# Editing a minibinder against an Lrp/AsnC family regulator

The binder covers a surface where a helix of the target lies beside a strand and neighbouring loops. One end is largely hydrophobic, while the other offers polar side chains and exposed backbone. The target is a leucine-responsive regulatory protein, a transcriptional regulator of the Lrp/AsnC family.

Target sequence: MNLDKYDRMLLDALLHNGRASFAQLAKLVNLSAPAVAERVAKLEASGVITGYEAKVDLSKVGLPIQCMIELRMASHGNQQAYDDLWKIPELIQCYRVTGDPCVIMRAAVDSMPHLEDLINRIAQFGFSKTSIVLSTGVERSLPSGHLQPQGKQERTPVKNRADA

Starting binder, a helical chain of 75 residues: GLSEKSKKFLALIIVVMNPQEYMDNPKEGAKEVKKEGSKILSKKEQKGLLKEFEKEWKVKEYQKGFLKELKKELN

Predicted structure:
């Protein structure tokens, strides 16, 4: 799917405010609200937009301890073991990666005993190394500037705002 | 209640004390805690938190070596 100027502006706006109304988006990108609605629907139907969710400060919902867990699964590719691992409710991000370790995860827990229990449960799957998250520097959905024009000055302009 | 930085320091202690994570090097574990703890807390604050931790945590026999080494590192 090719993203034109308006698609990129709408995506950028929604990345900053997922609760923006079509009227707000229309004003921002200088299109009619029906035109925005159609474009957003296409972004959703094509799978460019995969969903919407609230961003949460974990410490404010009783999860003040975050950790990164590097796990080398016990030898032998066992898909059931991965499926069981991913069911652990404290895990909020899980990535199967190349090299050693073979899984990298972010988890959140409410207390010291909870942390100890989680580590012990993860250790049943292999050898783990846990690092405590001291601070979060940045969380972005896309690389900074990815939706900006990249020196493409000769492309034909997308149709203008005349259909408001 | 404990500050966010204090909770993170105590969580680091829990990780390093876990035998599945740090297999038998209490001296290295203690150095790791001091090094990483200094990123968020002063030495005085770490020392105070360790004293409170020992009052509340039911220390297991295999954890005593690490705590001895950590007290050395924080003195």
């Amino acid at each position: 799917m090719n993203l034109d100027k308006y698609d990129r502006m709408l995506l950028d706006a929604l990345l900053h405010n997922g609760r923006a109304s079509f009227a707000q988006l229309a004003k921002l990108v200088n299109l009619s609200a029906p035109a925005v609605a159609e474009r957003v629907a296409k972004l959703e139907a094509s799978g460019v937009i995969t969903g919407y969710e609230a961003k949460v400060d974990l410490s404010k919902v009783g999860l003040p301890i975050q950790c990164m867990i590097e796990l080398r699964m016990a030898s032998h590719g066992n898909q059931q073991a991965y499926d069981d691992l991913w069911k652990i409710p404290e895990l909020i991000q899980c990535y199967r990666v190349t090299g050693d370790p073979c899984v990298i995860m972010r988890a959140a827990v409410d207390s010291m005993p909870h942390l100890e229990d989680l580590i012990n449960r993860i250790a049943q799957f292999g050898f783990s190394k846990t690092s405590i998250v001291l601070s979060t520097g940045v969380e972005r959905s896309l690389p900074s500037g990815h939706l900006q024009p990249q020196g493409k000055q000769e492309r034909t302009p997308v149709k203008n705002r005349a259909d408001a | 209640g404990l500050s966010e930085k204090s909770k993170k320091f105590l969580a680091l202690i829990i990780v390093v004390m876990n035998p599945q994570e740090y297999m038998d090097n209490p001296k290295e574990g203690a150095k790791e805690v001091k090094k990483e703890g200094s990123k968020i807390l002063s030495k005085k604050e770490q020392k105070g938190l360790l004293k409170e931790f020992e009052k509340e945590w039911k220390v297991k026999e295999y954890q005593k070596g690490f705590l001895k080494e950590l007290k050395k590192e924080l003195n």

The binder's first helix lies across target M112, L115 and I132, with its loops and second helix adding contacts. Each step edits the binder, working from the best design so far. All structures and binding outcomes here are computed predictions, not assay measurements.

## Step 1

What comes of K7Y, L10Y and I14V in the first helix, where K7 touches target P64, L10 meets target M112, and I14 rests on target M112, L115 and E116?

Predicted binding is about the same, so the starting design stays. Y7 additionally reaches target M112, and the other two positions keep their partners. This patch seems to tolerate different side-chain shapes.

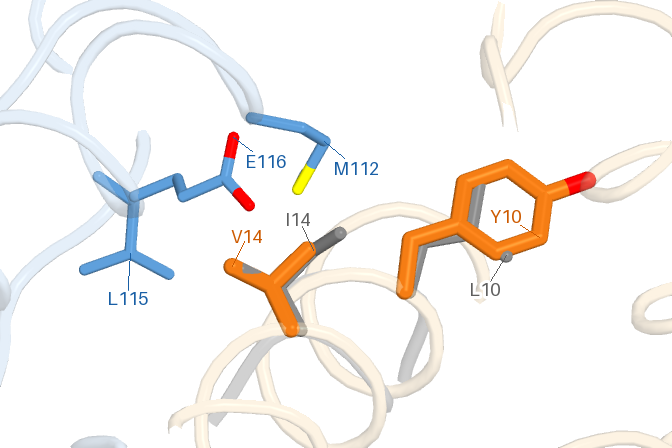
I14V and L10Y beside target M112, L115 and E116, with old side chains gray, new ones orange and target residues blue. Dashes in these pictures mark polar contacts in a single prediction; the discussion ignores those that don't recur across predictions.

## Step 2

How do K8R, V15L and E21K fare, given that K8 contacts target I132 and L134, V15 contacts target T130 and I132, and E21 hydrogen-bonds to target S128 and T130?

The variant is predicted to bind far worse and is dropped. It cannot be placed reliably on the target. All three edits face the same stretch of target chain, and any could contribute.

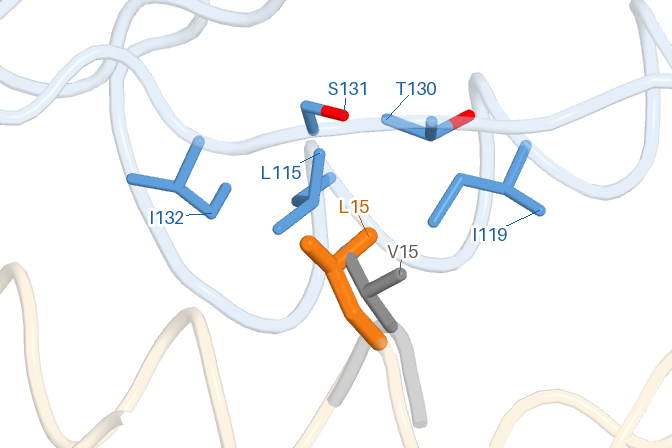
V15L near target L115, I119, T130 and I132.

## Step 3

What does Q63V do in the fourth helix, where the glutamine only grazes target E116?

A much weaker binder is expected, and Q63 stays. The variant's position is uncertain, and so slight a contact does not explain the loss. Valine's poor fit in helices may matter.

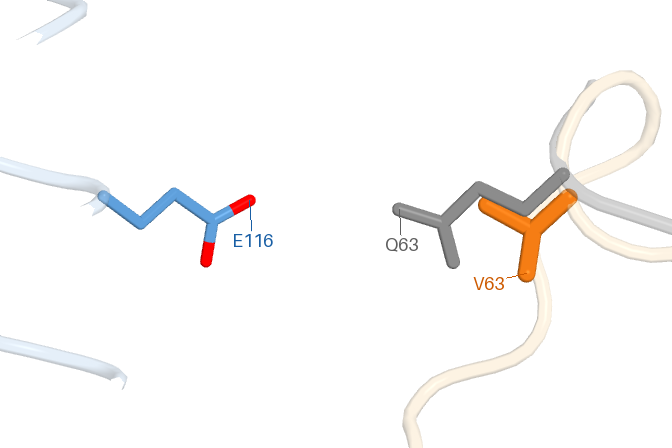
Q63V beside target E116.

## Step 4

What follows from K8V, replacing a lysine that lies against target I132 and L134 and hydrogen-bonds to the latter's backbone?

The design is predicted to bind worse and is set aside. No dependable bound structure emerges. Valine lacks both lysine's reach and its side-chain hydrogen-bond donor, a plausible cause.

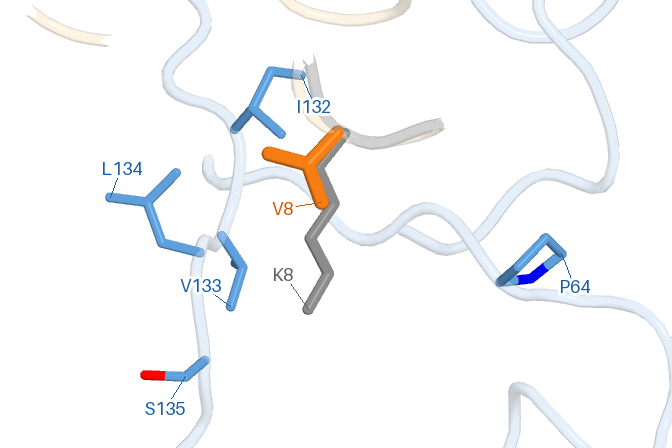
K8V near target P64, I132 and L134.

## Step 5

Does N75S matter at the binder's last residue, which has no lasting contact with the target?

Expected binding is essentially unchanged, and the edit is not kept. Serine finds no steady partner either, which probably explains the indifference.

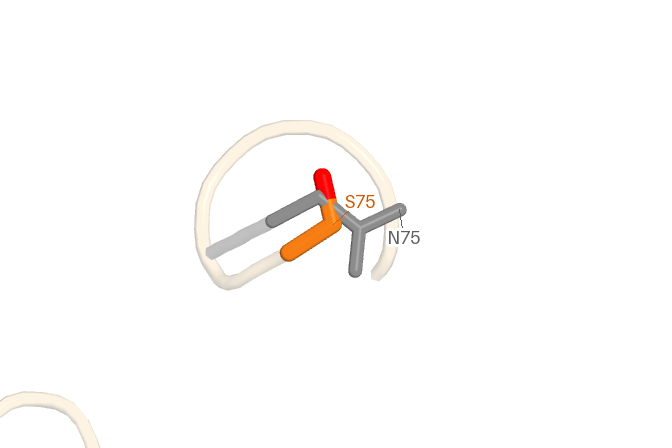
N75S, with no target residue close enough to draw.

## Step 6

What happens with E21Q, at a loop glutamate that touches target I119 and K129 and hydrogen-bonds to target S128 and T130?

The variant is predicted to bind about as well, so E21 remains. Q21 retains only the contact with target K129 and the bond to the target T130 backbone. Binder F53 gains contact with target M112 as binder A11 loses it, and binder I40 leaves target L134. The negative charge appears dispensable.

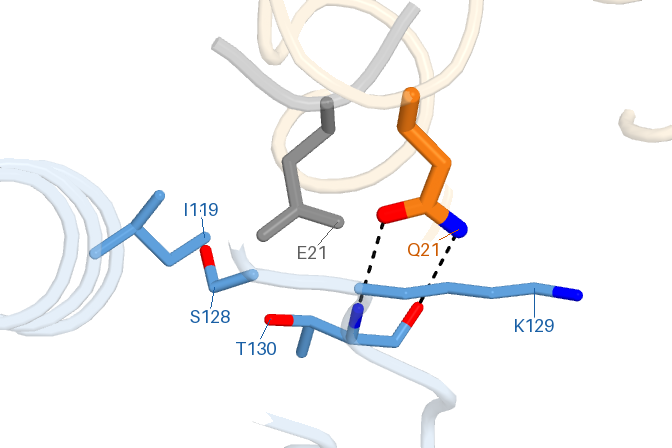
E21Q beside target I119, S128, K129 and T130.

## Step 7

How does E21K fare at that same glutamate, hydrogen-bonded to target S128 and T130?

This is expected to be a weaker binder and is discarded. Its contacts cannot be assigned with confidence. Unlike glutamate and glutamine, charged lysine cannot accept a hydrogen bond, and it may repel target K129.

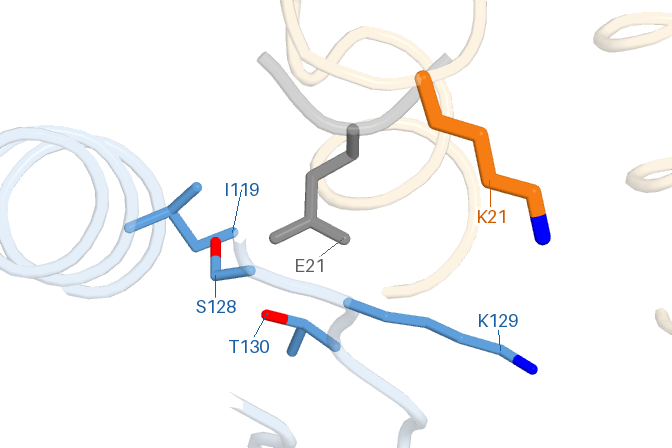
E21K beside target I119, S128, K129 and T130.

## Step 8

What does K8F do in place of the lysine lying along target I132 and L134?

The design is predicted to bind worse, so K8 stays. Its placement is unresolved. As with valine, hydrophobic surface apparently cannot replace the hydrogen bond to the target L134 backbone.

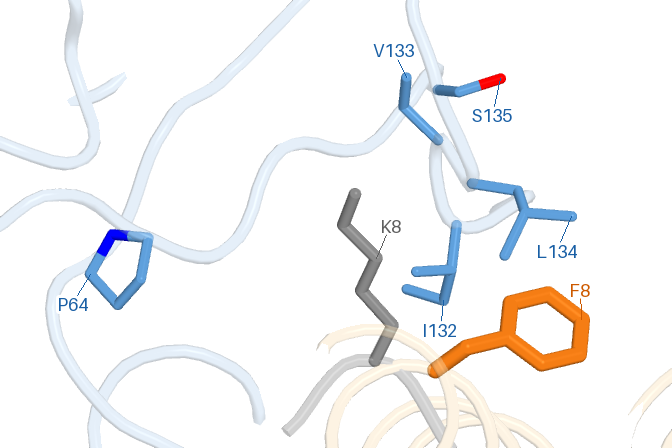
K8F near target P64, I132 and L134.

## Step 9

What is the effect of K7F, where the lysine touches target P64?

Predicted binding hardly moves, and the edit is left behind. F7 touches target P64 and M112, as tyrosine does, suggesting that an aromatic ring fits here without adding much.

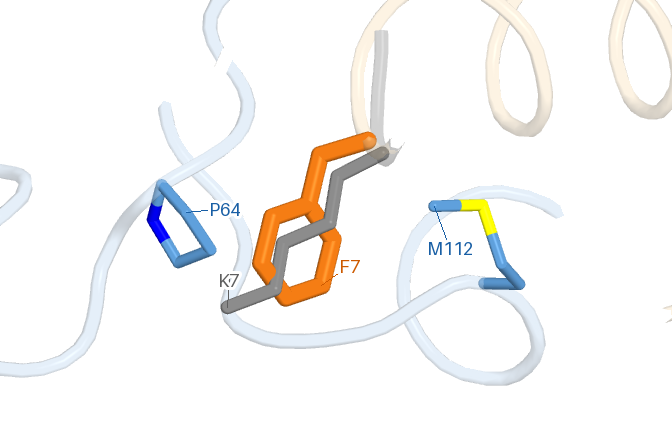
K7F beside target P64 and M112.

## Step 10

What results from K8V, E36F and K60H, when K8 bonds to the target L134 backbone, second-helix E36 has no steady target partner, and loop residue K60 forms a salt bridge with target E116?

The combination is expected to be a far weaker binder and is dropped. No reliable complex is modelled. The loss exceeds that of K8V alone, so the removed salt bridge or the new phenylalanine probably adds to it.

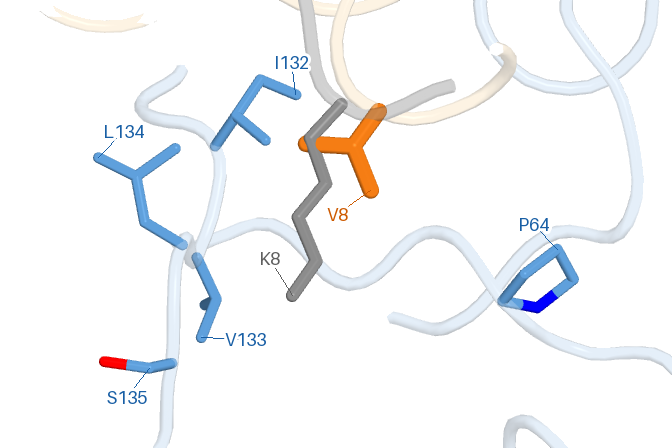
K8V near target I132, V133 and L134.

## Step 11

How do K8R, L10K and W57G fare, where K8 meets target I132 and L134, L10 touches target M112, and loop residue W57 covers target M112, P113 and E116?

Binding is predicted to be much worse, and none is kept. The new contacts are uncertain. Removing a large ring and adding charge beside target M112 could spoil hydrophobic packing, though the edits' effects are not separated.

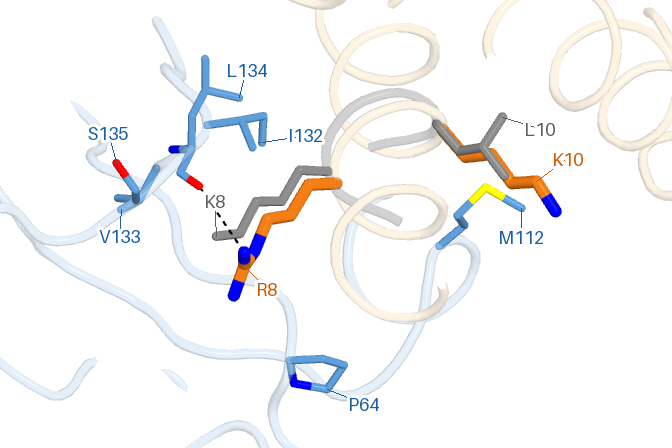
K8R and L10K near target M112, I132 and L134.

## Step 12

What if K8R and E21K, at residues bonded to target L134 and T130 respectively, join Q46F, at a third-helix site without steady target contact?

A far weaker binder is expected, and the set is discarded. It has no trustworthy bound arrangement. E21K is unfavorable alone, and one or both companions seem to deepen the loss.

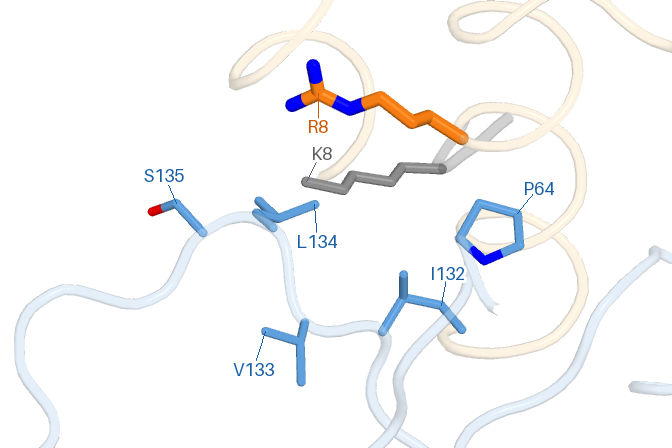
K8R near target I132 and L134, with the variant laid onto the earlier design's pose.

## Step 13

What if K8R and E21K, replacing those same partners of target L134 and T130, come with A30V, at a second-helix site without steady target contact?

This variant is also predicted to bind far worse, leaving the starting design in place. Its position is again unclear. The recurring K8R and E21K pair is the likeliest cause, although arginine's own share is unknown.

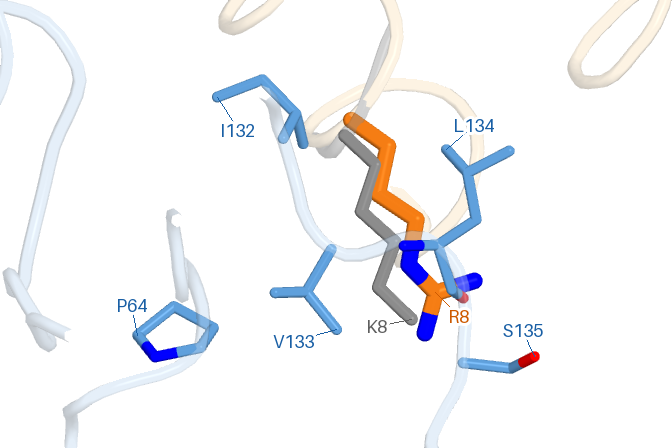
K8R near target P64, I132 and L134.

## Step 14

What comes of I14V, V15A and P19D, where I14 touches target M112, L115 and E116, V15 touches target T130 and I132, and loop residue P19 has no steady target partner?

The variant is predicted to bind better and becomes the best design so far, carrying all three edits forward. D19 forms a salt bridge with target K129, A15 keeps valine's partners, and V14 loses target M112. Binder N18 gains a hydrogen bond to target E116, while binder K60 loses its salt bridge there and binder E21 stops touching target K129. The new charge pair or a closer fit of smaller side chains may help, but no edit can be credited alone.

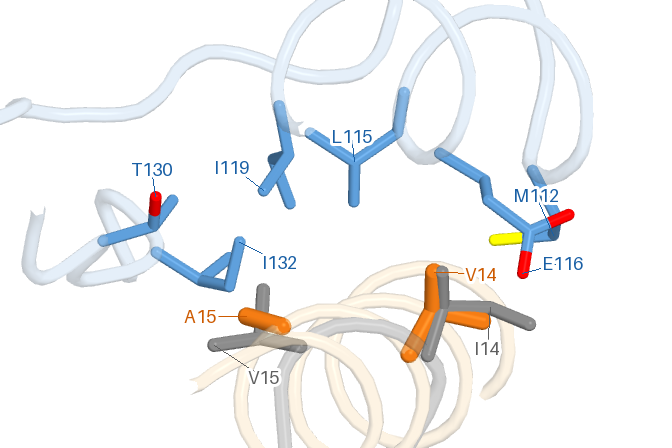
I14V and V15A near target M112, L115, E116, T130 and I132.

## Step 15

What do K8Y, A15L and D19R do, with K8 bonded to target L134, A15 against target T130 and I132, and D19 paired with target K129?

The result is expected to be a much weaker binder and is not kept. It cannot be positioned with confidence. Arginine may repel target K129, leucine may crowd the strand, and tyrosine may forfeit lysine's backbone bond.

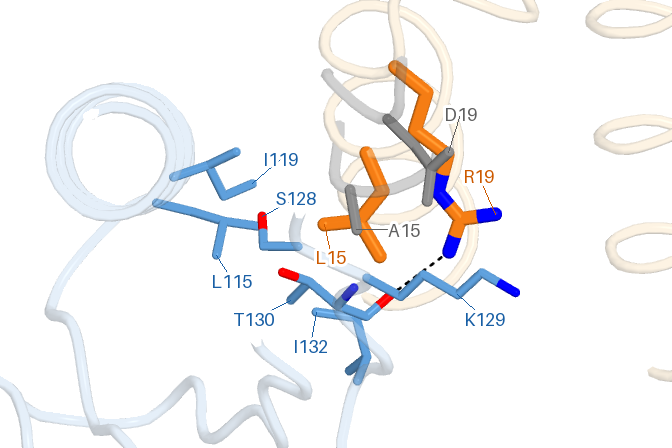
A15L and D19R near target K129, T130 and I132.

## Step 16

How do A11M, A15I and Y22W fare, where A11 touches target M112 and I132, A15 meets target T130 and I132, and loop residue Y22 just brushes target K129?

The design is predicted to bind far worse and is set aside. Its contacts are unresolved. All three side chains grow, so crowding where the first helix meets the target is a reasonable guess.

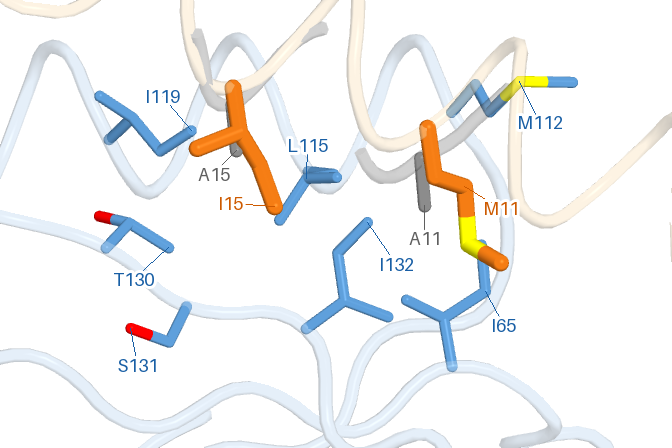
A11M and A15I near target I65, M112, T130 and I132.

## Step 17

What follows from K7M, at a lysine that now touches both target P64 and M112?

The variant is predicted to bind far better, and the edit is kept. M7 has the same partners, but its flexible, uncharged chain may suit them better than lysine or a rigid ring, though the rings were tried in the starting design. Binder V14 regains target M112, binder Q20 hydrogen-bonds to the backbone of target G126 and S128, and binder N18 leaves target I119. These distant changes suggest that the binder settles differently.

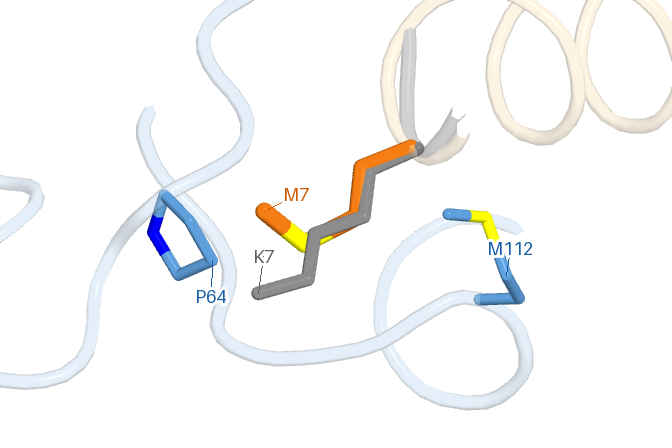
K7M beside target P64 and M112.

## What does this target want from a binder?

The best design overall carries K7M, I14V, V15A and P19D, and is expected to be a far stronger binder than the start.

Final sequence: GLSEKSMKFLALIVAVMNDQEYMDNPKEGAKEVKKEGSKILSKKEQKGLLKEFEKEWKVKEYQKGFLKELKKELN

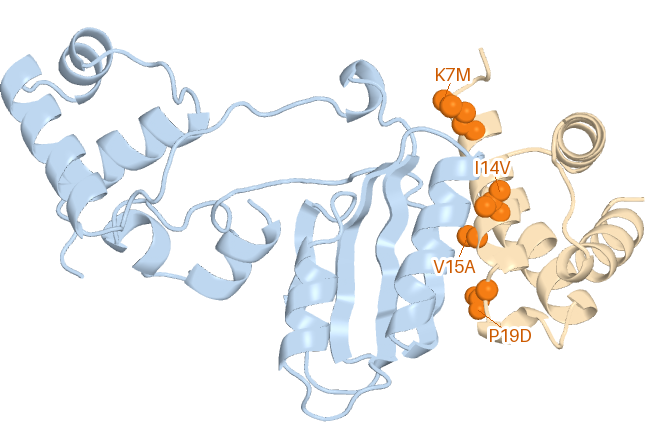
The final complex, with the target pale blue, the binder pale orange and the side chains changed from the start as orange spheres.

The predictions favor hydrophobic cover over target P64, M112 and I132, supplied by binder M7, L10, A11, V14, A15 and W57, with small side chains at positions 11 and 15. They also favor lysine at binder position 8, bonded to the backbone of target L134, a residue that binder K39 and I40 also touch.

Polar partners complete the confidently modelled final interface. Binder N18 and Q63 hydrogen-bond to target E116, binder K60 again forms its salt bridge there, and binder Q20 holds the strand's backbone. Binder D19 and E21 are not among the final contacts, so their lasting roles are uncertain.

The predictions disfavor valine or phenylalanine at binder position 8, lysine at 21 and valine at 63. On the weaker evidence of combined edits, they also disfavor bulk at 11 and 15, positive charge at 10 and 19, and removal of the W57 ring.